Designing a nanobody against HemK methyltransferase family member 1

The target is HemK methyltransferase family member 1 from Boreoeutheria, possibly just one domain of it. The site spans several strands, with neighboring helices and a loop. Everything said here about structures and binding comes from computation rather than measurement.

Target sequence: MSGSRAGCCFSGLVGGSGSAPPPRQELVEWVLEEVAPRPHAVGAQGGPLILEVGCGSGAISLSLLSQLPQSRVIAVDKGEASICLTRENAQRLRLQDRIWIVPLDVTLEGSWAHLLSWGPMDLVVSNPPYVFHQDMEQLAPEILSYEDPAALDGGEKGMDIITHILALAPRLLKDSGSIFLEVDPRHPELVGGWLQSRPDLSLHLVAVRKDFCGRPRFLHIRRSGPQRGCPVHAWPGPQPARVPG

Starting nanobody: EVQLVESGGGLVQPGGSLRLSCAASGRTDSIKFMGWYRQAPGKGRELVAGILVGLSLPGYADSVKGRFTISRDNAKNTLYLQMNSLRPEDTAVYYCAFGTSDEAAGYEEDIDYWGQGTLVTVSS

Numbering runs sequentially along each chain, not by an antibody scheme. The binder initially meets target Trp100 and Trp118 with CDR1, CDR2 and CDR3, while its framework reaches Leu116 and Ser117. Each candidate modifies the parent, the best design so far.

Problem: Should Leu52Val, in CDR2, go into affinity maturation?

Solution: No; it is predicted to undermine binding severely. Binder Leu52 rests against target Trp100 and Trp118, whereas the variant yields no reliable pose. Valine may be too short to bridge the rings.

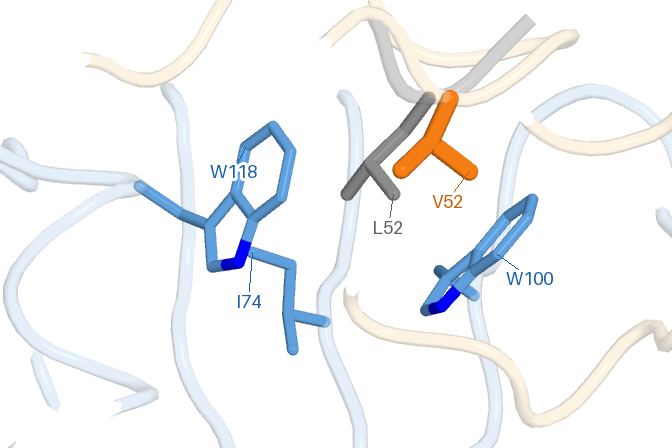
Leu52Val laid onto the parent's pose near target Ile74, Trp100 and Trp118, with the old side chain gray, the new orange and target residues blue. These views use one predicted model apiece and draw its polar contacts as dashes; the discussion ignores those that don't recur across predictions.

Problem: Does Ala104Gly, in CDR3, enhance affinity over the parent?

Solution: Yes, predicted affinity is enhanced, and this becomes the parent. The backbone hydrogen bond to target Trp100 persists, and binder Ala105 gains packing against target Trp118. Removing the methyl group may let the loop settle closer.

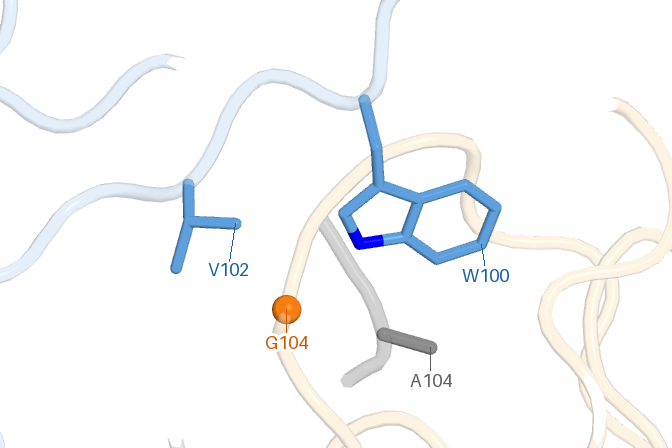
Ala104Gly with target Trp100 and Val102.

Problem: Does Glu103Pro+Gly104Lys, in CDR3, leave binding better or worse?

Solution: Much worse in the prediction, with no dependable pose. In the parent, binder Glu103 touches target Pro103 and forms a salt bridge with Arg87, while binder Gly104 hydrogen-bonds to target Trp100. Lost charge, added rigidity or bulk could each be responsible.

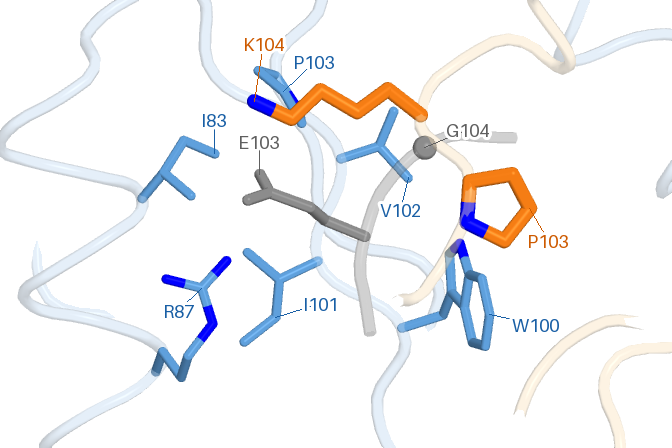
Glu103Pro+Gly104Lys laid onto the parent's pose near target Arg87, Trp100 and Pro103.

Problem: Which binds more tightly, the Gly104Val variant or the parent?

Solution: The parent is predicted to. Valine keeps the backbone bond to target Trp100. Binder Ala105 gains contact with that ring but loses its backbone bond to target Trp118, and binder Lys32 leaves Trp100. As with alanine, a side chain here seems to disturb the loop's fit.

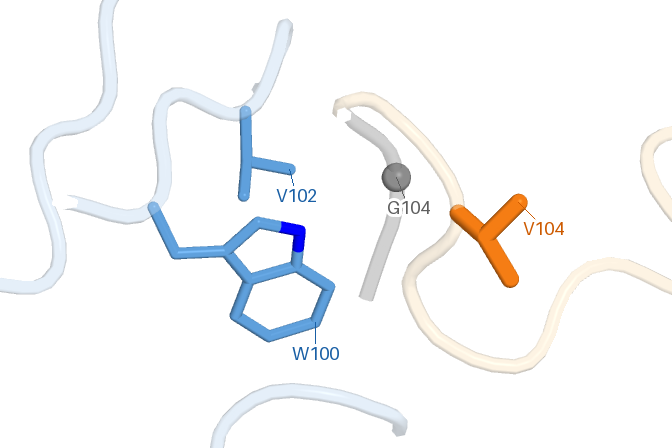
Gly104Val with target Trp100 and Val102.

Problem: Does Gly59Ser+Ser101Lys belong in affinity maturation?

Solution: No; modelled binding falls sharply, and the complex becomes uncertain. Binder Gly59, in CDR2, only grazes target Ser117 and Trp118, as Ser101, in CDR3, grazes target Trp100. Either larger residue might crowd the interface.

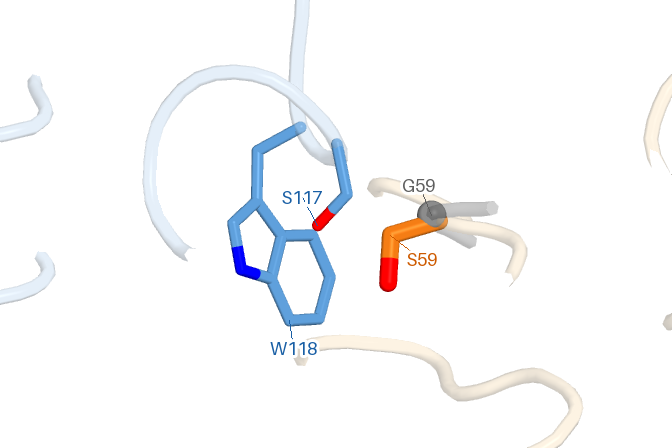
Gly59Ser with target Ser117 and Trp118.

Problem: Does Lys32Ile+Gly59Ser+Glu103Gln raise affinity over the parent?

Solution: No, predicted affinity is greatly diminished, with no trustworthy pose. The substitutions alter binder Lys32, which lies against target Trp100 from CDR1, enlarge Gly59, and neutralize the partner of target Arg87. Their effects cannot be separated.

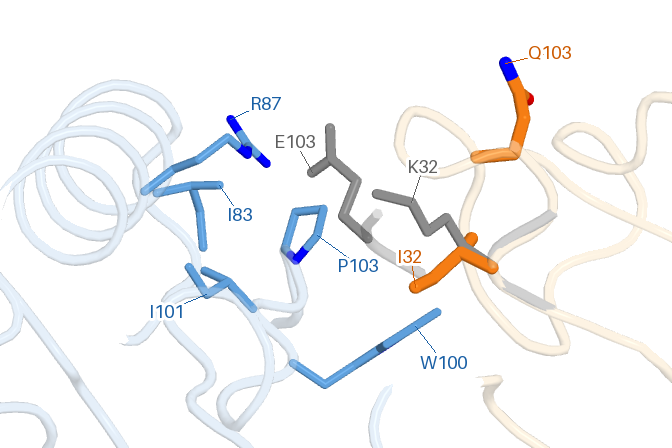
Glu103Gln and Lys32Ile laid onto the parent's pose near target Arg87, Trp100 and Pro103.

Problem: Is binding better or worse with Lys32Asn alone?

Solution: Far worse, according to the prediction, and no convincing pose emerges. Lysine's long chain lies against target Trp100, which short, polar asparagine may not manage. That single contact hardly explains so large a drop.

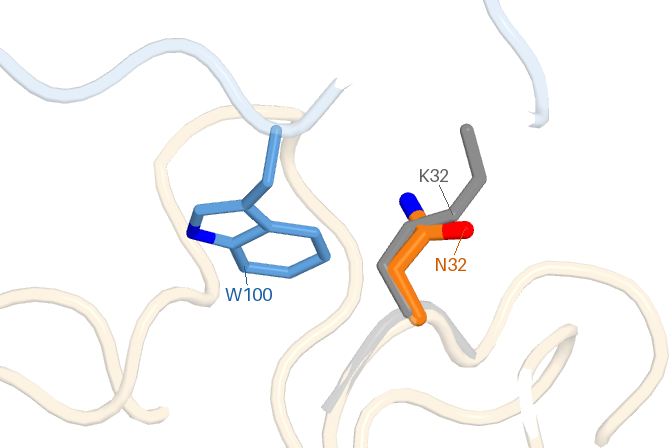
Lys32Asn laid onto the parent's pose near target Trp100.

Problem: Which holds the target more tightly, Gly54Arg+Leu55Met+Glu109Asp or the parent?

Solution: The variant is predicted to, and all three substitutions carry forward. In CDR2, Gly54 scarcely reached target Asp97, but arginine packs against it and forms a salt bridge. Met55 retains leucine's backbone bond to target Arg72 and its packing on Arg72, Arg98, Ile99 and Trp100. Position 109, in CDR3, makes no lasting contact either way.

Binder Ser56 and Asp102 gain backbone bonds to target Arg72 and Trp100, respectively. The binder loses Lys32's contact with Trp100, Asp102's salt bridge to Arg87 and Ala105's backbone bond to Trp118. Reaching Asp97 plausibly helps, but no substitution is isolated.

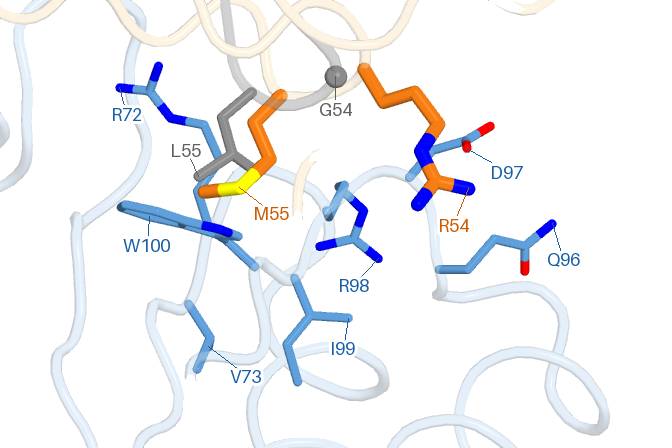
Leu55Met and Gly54Arg with target Arg72, Asp97, Arg98, Ile99 and Trp100.

Problem: Should Gly59Leu go into affinity maturation?

Solution: No; it seems to weaken computed binding drastically, leaving no reliable pose. Glycine just brushes target Ser117 and Trp118, possibly leaving no room for leucine.

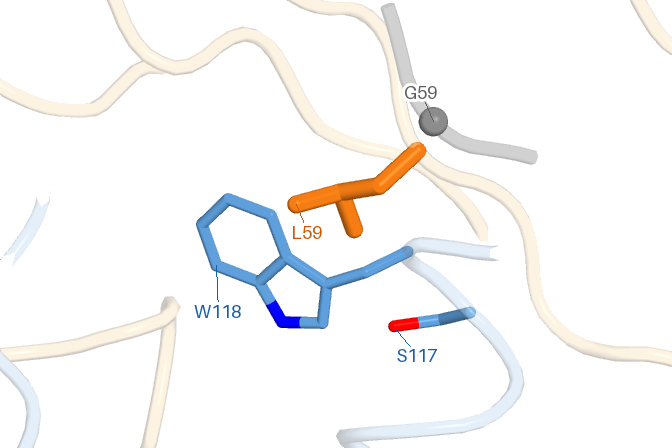
Gly59Leu with target Ser117 and Trp118.

Problem: Does Asp102Asn+Gly106Leu, in CDR3, enhance affinity over the parent?

Solution: Yes, predicted affinity is enhanced, and this is the new parent. Binder position 102 trades its backbone bond to target Trp100 for packing on it. Gly106 hardly met target His114, whereas leucine packs on His114 and Trp100 and makes a backbone bond to His114. Binder Ala105 loses its own bond to His114 but gains packing on Trp118. Covering these rings with a hydrophobic side chain probably helps, though neither substitution is tested alone.

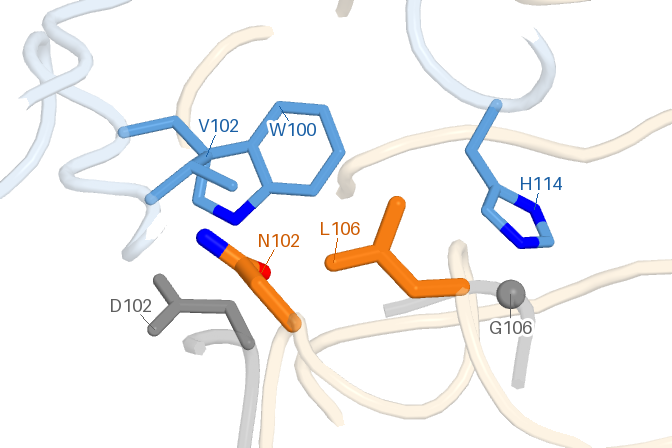
Gly106Leu and Asp102Asn with target Trp100, Val102 and His114.

Problem: Does Leu52Phe+Ser56Thr+Leu57Pro, in CDR2, leave binding better or worse?

Solution: Much worse in the model, which finds no dependable pose. In the parent, Leu52 touches both target tryptophans, Ser56 makes a backbone bond to target Arg72, and Leu57 packs on target Leu49 and Trp118. Added bulk or proline's constraint could distort this stretch.

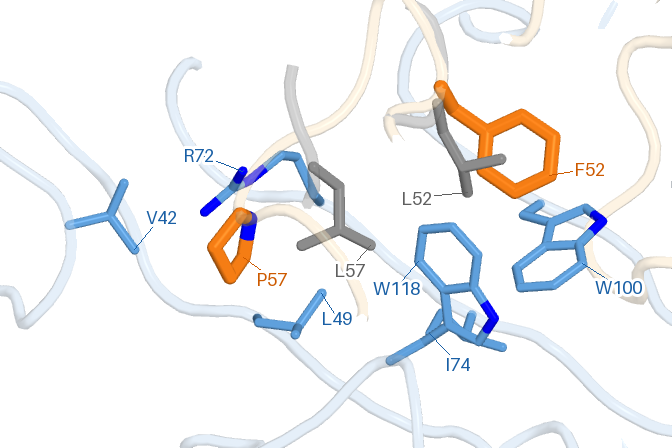
Leu57Pro and Leu52Phe laid onto the parent's pose near target Leu49, Arg72, Trp100 and Trp118.

Problem: Which binds more tightly, the Arg54Lys variant or the parent?

Solution: Neither; the predictions look equivalent, and arginine stays. Lysine still packs on target Asp97 without the salt bridge, suggesting that a long, positive side chain suffices.

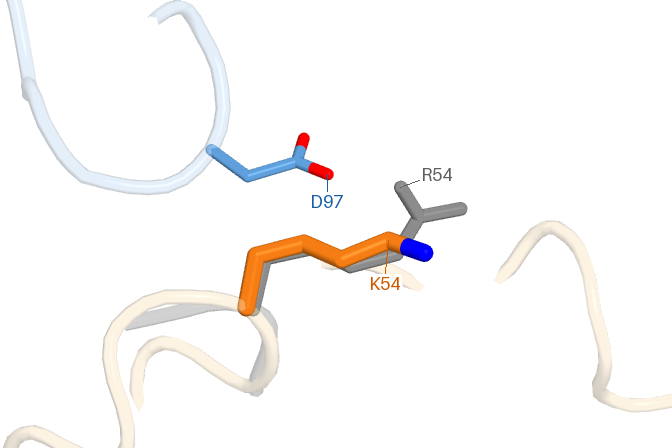
Arg54Lys with target Asp97.

Problem: Does Leu52Phe alone belong in affinity maturation?

Solution: No; it appears to undermine predicted binding. Phenylalanine still touches target Trp100 and Trp118, but binder Met55 loses its backbone bond to target Arg72. With valine also faring poorly, this spot seems sized for leucine.

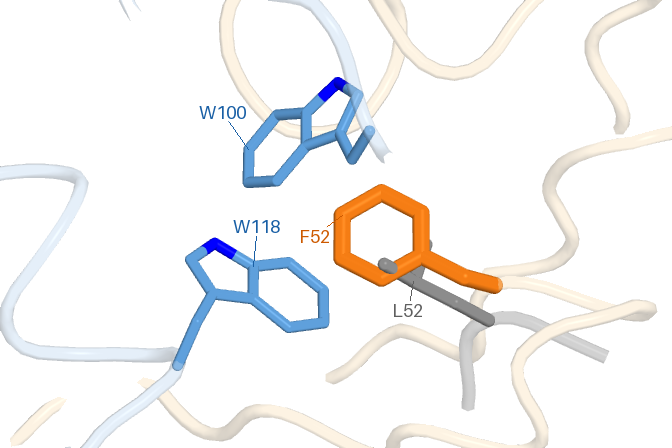
Leu52Phe with target Trp100 and Trp118.

Problem: Does Gly59Gln raise affinity over the parent?

Solution: No, computed affinity is greatly diminished. Unlike glycine, glutamine hydrogen-bonds to target Ser117 and packs on it and Trp118, while binder Leu57 gains target Ile74. However, binder Phe33 leaves Trp118, and framework Tyr60 loses a backbone bond to Ser117. A side chain here apparently displaces more valuable contacts.

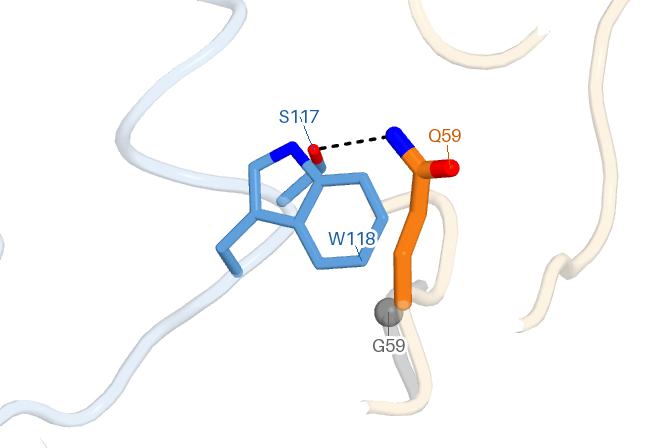
Gly59Gln with target Ser117 and Trp118.

Problem: Is binding better or worse with Met55Ile?

Solution: Worse, by prediction. Isoleucine keeps packing on target Arg72, Arg98 and Trp100, but loses Ile99 and the backbone bond to Arg72. Methionine and leucine both make those contacts, so branching beside the backbone may be the obstacle.

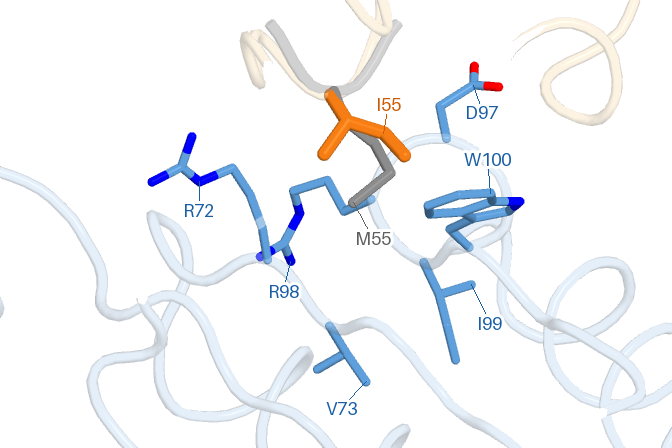
Met55Ile with target Arg72, Arg98, Ile99 and Trp100.

The best design carries Gly54Arg+Leu55Met+Asp102Asn+Ala104Gly+Gly106Leu+Glu109Asp. It is predicted to bind far better than the start, with a confidently modelled interface.

Final sequence: EVQLVESGGGLVQPGGSLRLSCAASGRTDSIKFMGWYRQAPGKGRELVAGILVRMSLPGYADSVKGRFTISRDNAKNTLYLQMNSLRPEDTAVYYCAFGTSNEGALYEDDIDYWGQGTLVTVSS

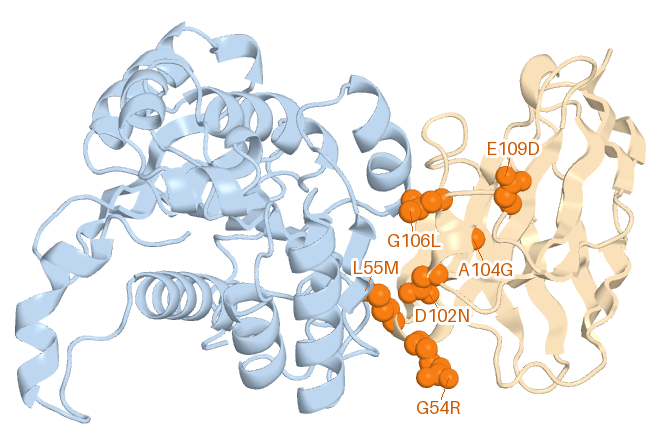
The final complex, with the target pale blue, the binder pale orange and side chains that differ from the start as orange spheres.

The predictions favor hydrophobic cover for target Trp100 and Trp118. Binder Leu52 and Ala105 touch both, Phe33, Leu47 and Leu57 surround Trp118, and Leu106 spans Trp100 and His114. They also favor arginine or lysine at binder position 54, facing target Asp97, and methionine or leucine at 55. Hydrogen bonds secure the edges, from binder Met55 and Ser56 to target Arg72, and from binder Tyr60 and Lys65 to target Ser117 and Leu116.

Glycine is favored at binder positions 59 and 104. The changes to avoid are side chains at those two spots, valine or phenylalanine at 52, isoleucine at 55 and asparagine at 32.